Side-chain edits in a minibinder against 5-formyltetrahydrofolate cyclo-ligase

The target was a bacterial 5-formyltetrahydrofolate cyclo-ligase.

Target sequence: MSVRSALPARQSRPRRSRSLALRTPRPQRRFPLPPLSARERSSTPLPASDDRRALRRDLRRRRRTLSQHDQRRASMALIRRLMRLAPLRRARHVALYLPENGEIDPTPLVAWLHRRGKQVYLPVLRPLVENRLWFVHWRFDTRMVLNRFRITEPDLRQSGDRIRRIAPWALDVVLMPLVGFDAQGHRLGMGGGFYDRTFAFASRPDGPRPALIGVAHHCQQVERLPHQPWDVNLDLIVSDRQTLTPATHNA

Starting binder sequence: GGSSEEEARRMEERHDSYLAQSAWIILQLWKLLREEKAAGKPHGEKAKKLRKLLKKVEKLFDILFDADKPSDVELDQAEADVEEYVKELAALS

Co-folded model of the target and the binder:
């Protein structure tokens, strides 16, 4: 049984693993994502999950149809906005991602981050732990491999240079890719709950936690997304056209 | 209109844009150099050209990174440099 056997073969069957967990840092426990397979799915009312799957397909198609030129322009517009963000300027430990499947590309930011003395980390699938991420220090010489979802990630077997992981709660900023978002700061991830599970501890009122910044193309904005209790709230959403501060939940 | 505040914002946007573009070029050059090394040609003609361009773009990046409110003339020069380096990158890709 693969980790994400429910994912469509074409749309990231080999390269999905984003988004994801709460409470005290210890002990960790897996979030109950919506009952996803088998009998749990059949007992759920006609679910928003069918609408979410269809919406994911539509939004992925929108970003996939962007030309290489449009992707480059969007990446530059994103980088300009990110460089001005106070949380990012203050951060020392920044997680970002390598773009896949038409995702907006934040990686040019790395040269700027390096010059400001910041440390950069990439997500890696945790071995043997369902739908959770490690974050591994990334340098230009870091050896990269394809994971089981055909997503490029740091090679954990780099014995020459010791792999340096960072605990998720020690990150200052996390740039996370979105499939969709709305003006309230609700989001649609890849469907595996990796970021939600990994950052569930961020719902705690005490203790340090990263600024969670969703990044996406403007064309991935929708009017409204449903909020789930286990969805980690974003602090900011940045696209090639705007920076959104999610509305207060008591609105 | 042509307010001093609006013009300053426009110049900041240009400055950030050329900084971001130079950062993008640097990243592409590192990718291409990595490919040359993987192909067993870390010191070949293409790799030498890539490193030469990388030095130029890194110099531009450092100038833009260190600049505080660059002038229109400095931004015009940065624009011309970026255009040149994008063309050089394309020729080496």
């Amino acid at each position: 049984m693969s980790v994400r056997s429910a994912l469509p073969a074409r749309q990231s069957r080999p390269r999905r693993s984003r988004s994801l967990a709460l409470r005290t840092p210890r002990p960790q426990r897996r979030f109950p994502l919506p009952p996803l397979s088998a009998r749990e799915r059949s007992s759920t009312p006609l679910p928003a999950s069918d609408d979410r799957r269809a919406l994911r397909r539509d939004l992925r198609r929108r970003r996939r149809t962007l030309s290489q030129h449009d992707q480059r322009r969007a990446s530059m517009a994103l980088i300009r906005r990110l460089m001005r963000l106070a949380p990012l300027r203050r951060a020392r430990h920044v997680a970002l991602y390598l773009p896949e499947n038409g995702e907006i590309d934040p990686t040019p930011l790395v040269a700027w981050l390096h010059r400001r003395g910041k440390q950069v980390y990439l997500p890696v699938l945790r071995p043997l732990v369902e739908n959770r991420l490690w974050f591994v220090h990334w340098r230009f010489d870091t050896r990269m491999v394809l994971n089981r979802f055909r997503i490029t990630e740091p090679d954990l077997r780099q014995s020459g240079d010791r792999i340096r992981r960072i605990a998720p709660w020690a990150l200052d900023v996390v740039l996370m890719p979105l499939v969709g978002f709305d003006a309230q700061g609700h989001r649609l991830g890849m469907g595996g709950g990796f970021y939600d599970r990994t950052f569930a501890f961020a719902s705690r009122p005490d203790g340090p936690r990263p600024a969670l910044i969703g990044v996406a193309h403007h064309c991935q904005q929708v009017e409204r997304l449903p909020h789930q209790p286990w969805d980690v709230n974003l602090d900011l959403i940045v696209s090639d056209r705007q920076t959104l501060t999610p509305a207060t939940h008591n609105a | 209109g042509g307010s001093s505040e609006e013009e300053a914002r426009r110049m900041e946007e240009r400055h950030d844009s050329y900084l971001a573009q130079s950062a993008w070029i640097i990243l592409q050059l590192w990718k291409l150099l990595r490919e040359e090394k993987a192909a067993g040609k870390p010191h070949g003609e293409k790799a030498k050209k890539l490193r030469k361009l990388l030095k130029k773009v890194e110099k531009l990046f450092d100038i833009l990174f260190d600049a505080d409110k660059p002038s229109d003339v400095e931004l015009d020069q940065a624009e011309a440099d970026v255009e040149e380096y994008v063309k050089e990158l394309a020729a080496l890709s």

Every structure and every change in binding described here came from prediction, not measurement.

1. The first mutant had methionine in place of Trp24, in the binder's first helix. Honestly, it looked like a step backward in predicted binding. The tryptophan had rested against the target's Arg72, Met76 and Pro108, whereas the methionine mutant could not be placed reliably on the target. A thin, flexible chain was probably a poor substitute for a broad ring there. The starting sequence remained the working design.

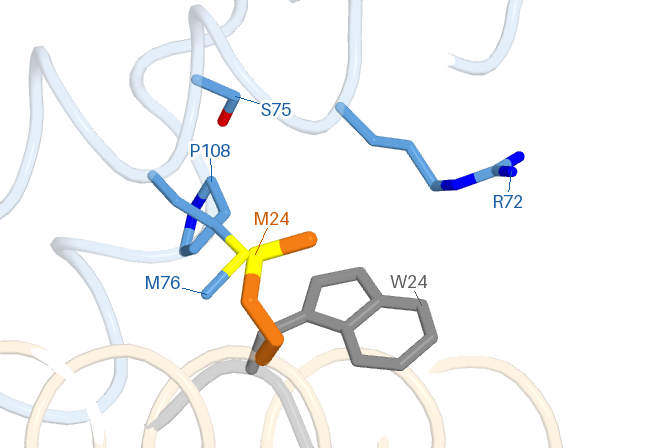
Methionine (orange) in place of binder Trp24 (gray), with target Arg72, Ser75, Met76 and Pro108 in blue. Throughout, dashed lines are the polar contacts of just the one model drawn; the text counts only contacts that most of the models share.

2. Following two edits in helix 1, lysine in place of Glu12 and aspartate in place of Ala23, predicted binding was reduced. Glu12 had formed a salt bridge with target Arg84, and Ala23 had just grazed target Pro108 and Ala111. No dependable binding arrangement emerged for the mutant. Lysine may have repelled the arginine, or aspartate may have brought charge too close to a nonpolar patch, but the effects could not be separated. Both edits were dropped.

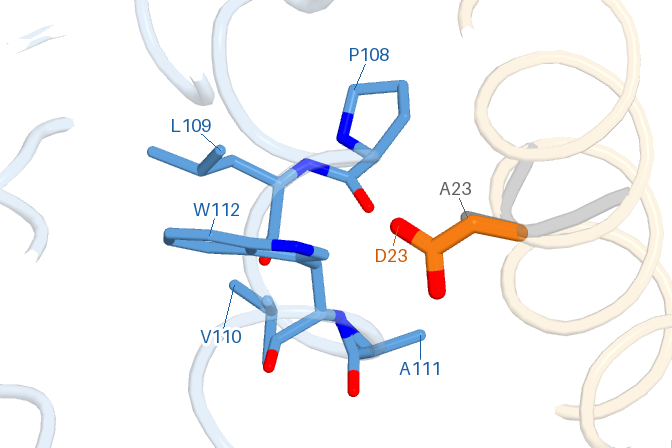
Aspartate in place of binder Ala23, overlaid on the earlier design's pose, beside target residues Pro108 through Trp112.

3. The computed result for valine in place of Leu27, in helix 1, was much tighter binding. Valine lay against target Thr107 and Pro108 just as leucine had, while the binder's Asp66 gained a salt bridge to target Arg115. The shorter side chain may have let the binder settle more snugly without giving up its local contacts, so that the benefit appeared elsewhere. Val27 went into the working design.

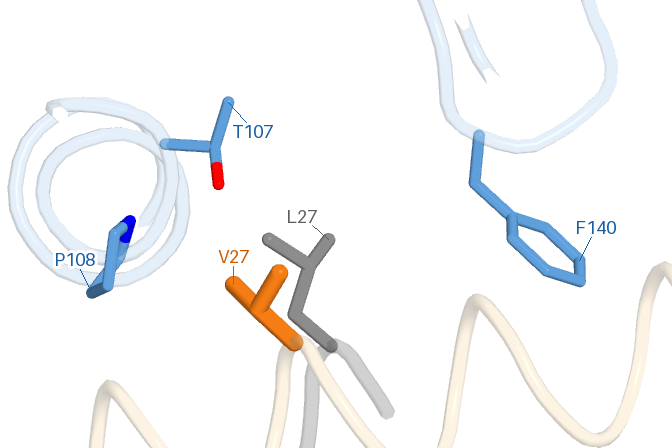
Valine in place of binder Leu27, with target Thr107, Pro108 and Phe140.

4. A mutant with tryptophan in place of Phe65, in helix 2, was built from the working design. It was predicted to be by far the weaker binder. Phenylalanine had contacted target Trp112, Arg115 and Arg116. Tryptophan kept Trp112 and Arg116 but lost Arg115, and the salt bridge from binder Asp66 to that arginine disappeared too. The larger ring plausibly disturbed the fit around Arg115, and Phe65 stayed.

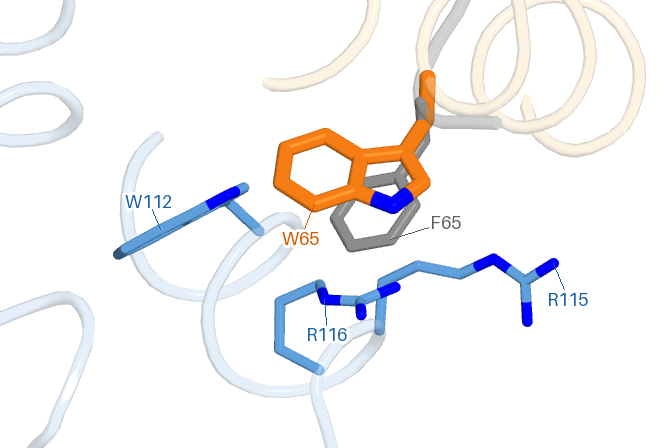
Tryptophan in place of binder Phe65, with target Trp112, Arg115 and Arg116.

5. Were the binder to carry tyrosine in place of Trp24, the prediction was that its affinity would hold steady. The binder shifted on the target, but tyrosine met the same target residues: Arg72, Met76 and Pro108. Set beside the methionine result, this suggested that an aromatic face mattered more than tryptophan itself. Such rings can lie flat against both proline and arginine. With nothing gained, the working design kept Trp24.

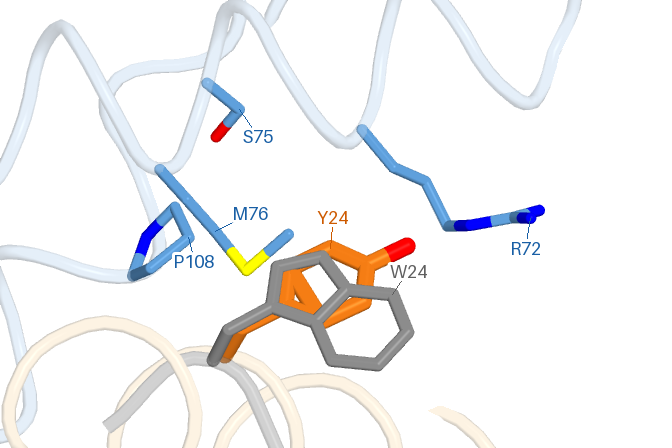
Tyrosine in place of binder Trp24, with target Arg72, Ser75, Met76 and Pro108.

6. Next came methionine in place of Trp30, in helix 1. Frankly, this mutant looked like a setback for modelled binding. Tryptophan had spanned target Ala111 and Phe140, while methionine reached only Phe140. A new contact between binder Ala20 and target Arg80 evidently did not compensate. Reduced coverage may have contributed in this setting, though that did not establish a need for a ring at this position. The edit was left behind.

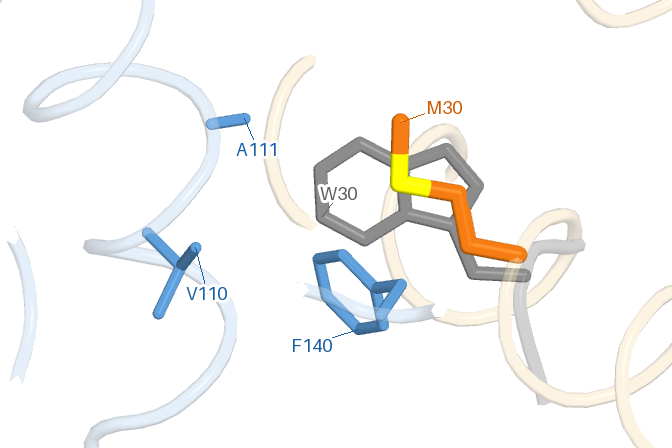
Methionine in place of binder Trp30, with target Val110, Ala111 and Phe140.

7. With tryptophan in place of Phe61, in helix 2, predicted binding was sharply reduced. Phe61 had nestled against target Ala111, Trp112 and Arg115, and the mutant's position was too uncertain to read contacts from. As at position 65, the likely explanation was that a site suited to a phenyl ring could not comfortably take the bulkier indole. The working design retained Phe61.

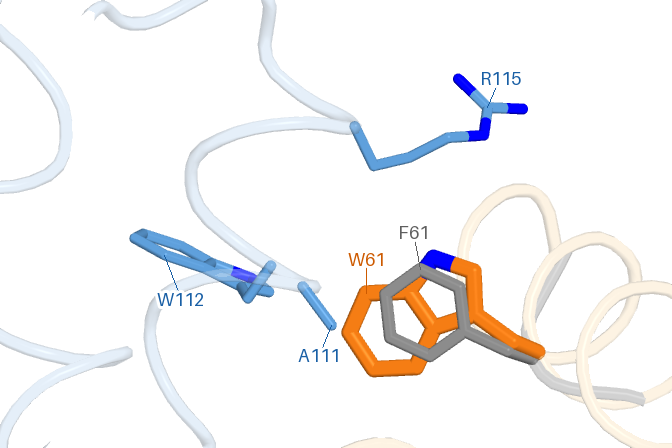
Tryptophan in place of binder Phe61, overlaid on the earlier design's pose, with target Ala111, Trp112 and Arg115.

8. For leucine in place of Trp24 together with glycine in place of Asp62, the computation gave much weaker binding. No trustworthy bound structure resulted. The first edit removed the ring that had covered target Arg72, Met76 and Pro108. The second removed a salt bridge to target Arg115 and put glycine, which tends to destabilize helices, into helix 2. Either or both could have done the damage, and neither was kept.

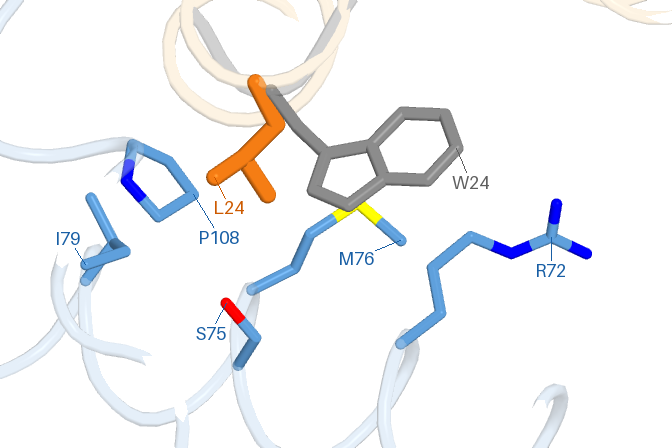
Leucine in place of binder Trp24, overlaid on the earlier design's pose, with target Arg72, Met76, Ile79 and Pro108.

9. The working design was then given tyrosine in place of Phe65, and the mutant was modelled as a far weaker binder. The contacts did not explain this: tyrosine still lay against target Trp112, Arg115 and Arg116, and even added a hydrogen bond to Arg116. Perhaps the hydroxyl crowded the site or cost too much to strip of water. Phe65 stayed, having fared much better than either larger aromatic.

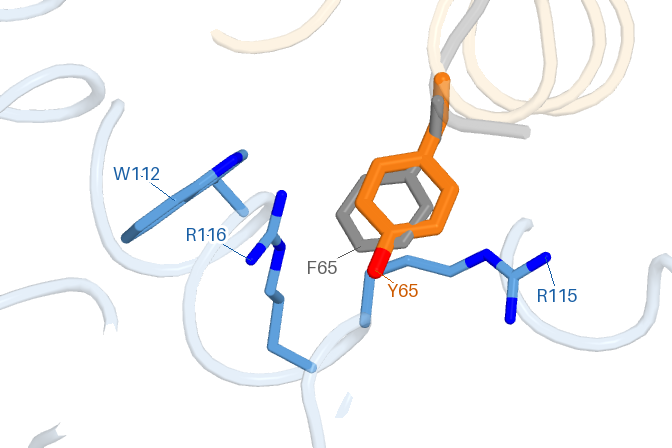
Tyrosine in place of binder Phe65, with target Trp112, Arg115 and Arg116.

10. This mutant had phenylalanine in place of Lys31, in helix 1, and honestly, its predicted binding looked like an improvement. Lysine had only brushed target Asp105 and Thr107. Phenylalanine's contacts were also light, but they involved target Leu98, Thr107, Trp138 and Phe140. That largely hydrophobic patch presumably suited a nonpolar ring better than a charged amine. Phe31 joined Val27 in the working design.

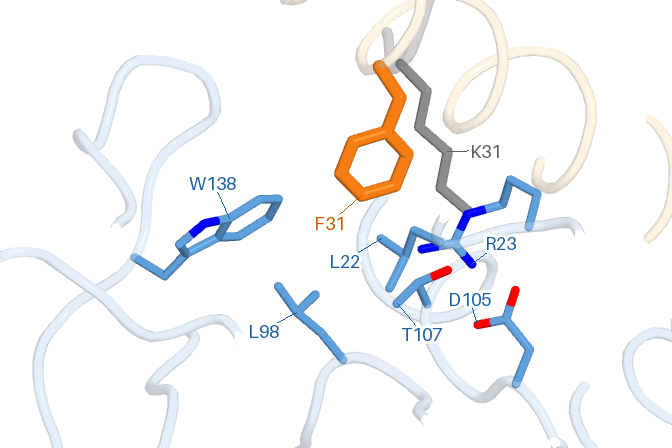
Phenylalanine in place of binder Lys31, with target residues including Leu98, Asp105, Thr107 and Trp138.

11. Following an edit in helix 3, isoleucine in place of Val82, computed binding was essentially unaltered. Neither side chain made any consistent contact with the target, so adding a little hydrophobic bulk there had no obvious way to affect the interface. The edit was not carried forward.

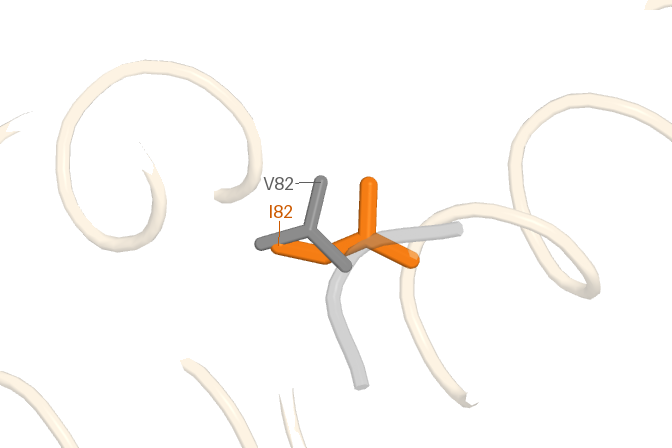
Isoleucine in place of binder Val82, with no target residue near enough to be drawn.

12. Tyrosine in place of Trp24 came up again, now alongside Phe31, and the computed result was about the same binding as the working design. Once more the binder moved while the ring stayed in contact with target Arg72, Met76 and Pro108. Seeing this in a second background supported the idea that either aromatic could serve here. Trp24 remained.

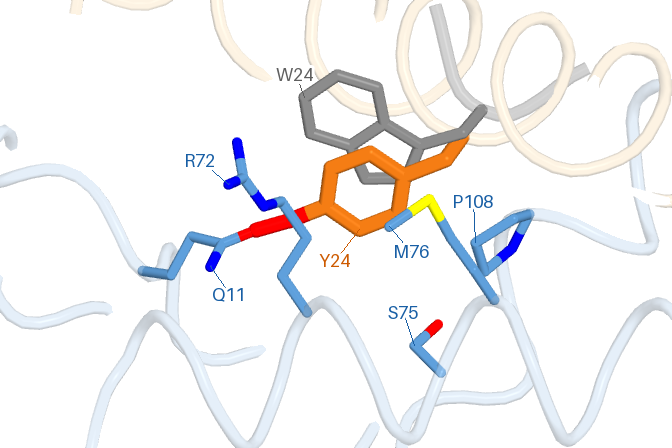
Tyrosine in place of binder Trp24, with target Gln11, Arg72, Ser75, Met76 and Pro108.

13. A mutant with valine in place of Phe31 was made from the working design, and it was the weaker binder in the prediction. Phenylalanine had lightly touched target Leu98, Thr107, Trp138 and Phe140, whereas valine held no lasting contact. Being hydrophobic was apparently not enough, since the side chain also had to reach the patch. Phe31 was retained.

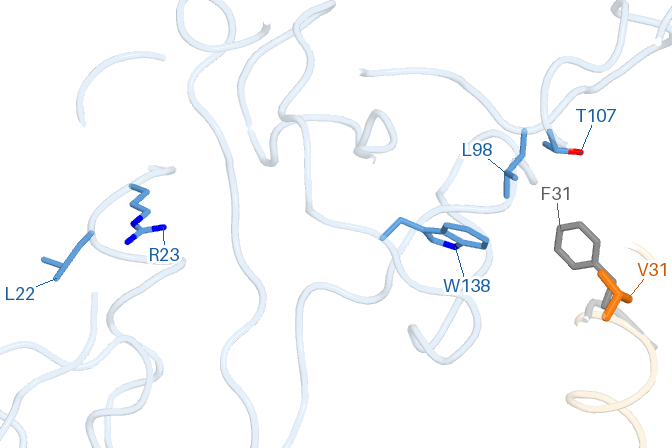
Valine in place of binder Phe31, with target residues including Leu98, Thr107 and Trp138.

14. If the binder carried alanine in place of Arg34, in helix 1, its affinity was expected to stay about level. Arginine had leaned on target Phe140 and hydrogen-bonded to the backbone of Phe140 and Thr142. With alanine, the binder repositioned and this residue met the target's Thr24 instead. The new arrangement may have offset the loss, or the hydrogen bonds may have been worth little, as is common where water competes for them. Arg34 stayed.

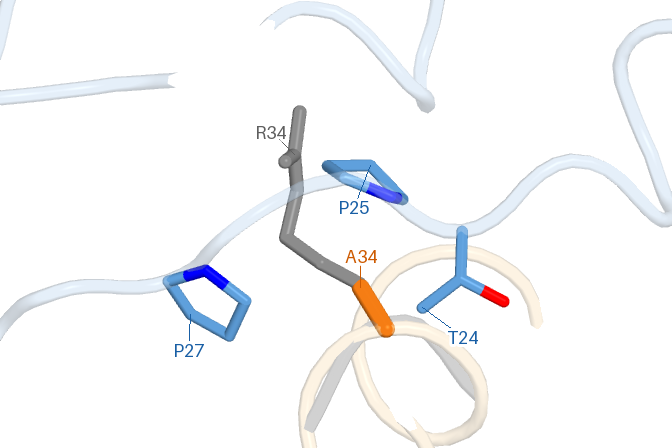
Alanine in place of binder Arg34, with the old binder overlaid on the new pose, near target Thr24, Pro25 and Pro27.

15. This mutant combined lysine in place of Trp30, in helix 1, with aspartate in place of Ala90, in helix 3. On prediction, it honestly looked like a step forward. Tryptophan had covered target Val110, Ala111 and Phe140, and lysine kept only Phe140. However, the binder shifted, and its Val27 and Phe31 now both settled against that same phenylalanine. Methionine at position 30 had brought no such gains, although it was tried before Phe31 arrived, so the repacking may have made the difference. Residue 90 had no persistent target contact before or after, but neither edit was tried alone, and the credit belonged to the pair. Both entered the working design.

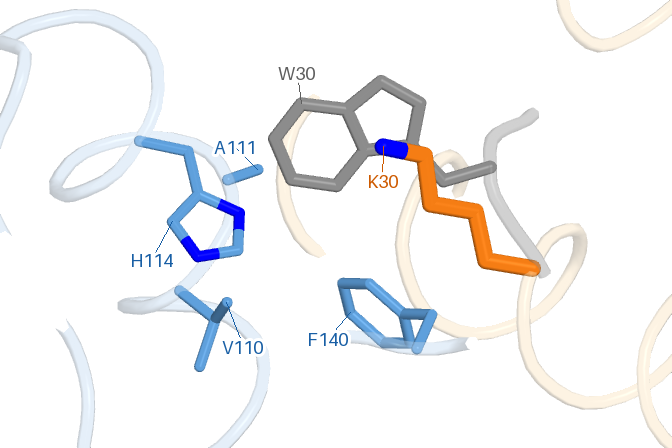
Lysine in place of binder Trp30, with target Val110, Ala111, His114 and Phe140.

16. Following leucine in place of Phe31 and methionine in place of Asp90, modelled binding was reduced. Phe31 had pressed against target Trp138 and Phe140, and leucine held only Phe140. The binder also moved, with its Met90 just skimming target Arg72. Losing the Trp138 contact was a plausible cause, consistent with the valine result at position 31, but the edit at position 90 could have contributed. Neither was adopted.

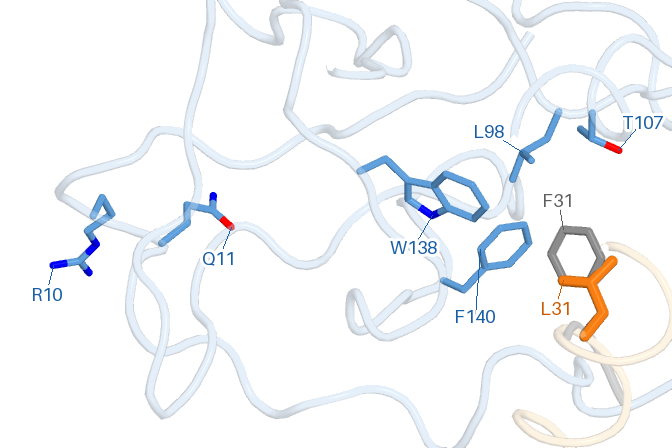
Leucine in place of binder Phe31, with target residues including Leu98, Thr107, Trp138 and Phe140.

The best design overall was mutant 15, predicted to bind far better than the start, with a confidently modelled interface. It carried valine in place of Leu27, lysine in place of Trp30, phenylalanine in place of Lys31 and aspartate in place of Ala90.

Final binder sequence: GGSSEEEARRMEERHDSYLAQSAWIIVQLKFLLREEKAAGKPHGEKAKKLRKLLKKVEKLFDILFDADKPSDVELDQAEADVEEYVKELDALS

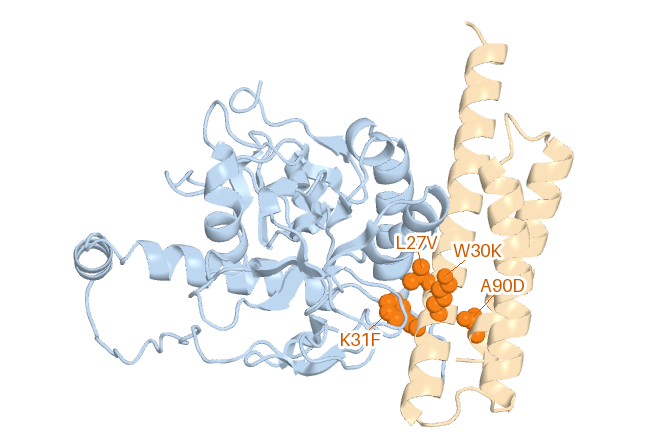
The whole final complex, with the target in pale blue, the binder in pale orange and the side chains that differ from the start as orange spheres.

Taken together, the predictions favored a binder that engaged this target through its first two helices. On helix 1, that meant tryptophan or tyrosine at position 24 against target Arg72, Met76 and Pro108, a compact valine at 27 against target Thr107 and Pro108, and phenylalanine at 31 reaching target Trp138 and Phe140. Lysine at 30 was favored in the company of Asp90, while Arg34 appeared replaceable. Binder Asp16 also paired with target Arg84, and binder Leu19, Ala20 and Gln21 lined up against target Met83, Ile79 and Met76, although those positions were never varied.

On helix 2, the predictions favored phenylalanine at both 61 and 65 against target Trp112 and Arg115. The acidic Asp62 and Asp66 formed salt bridges to that arginine, though neither was edited on its own. The edits to avoid were larger aromatics at 61 or 65, methionine at 24 or 30, and a short side chain at 31. Also disfavored, but only tested as pairs, were Lys12 with Asp23, Leu24 with Gly62, and Leu31 with Met90.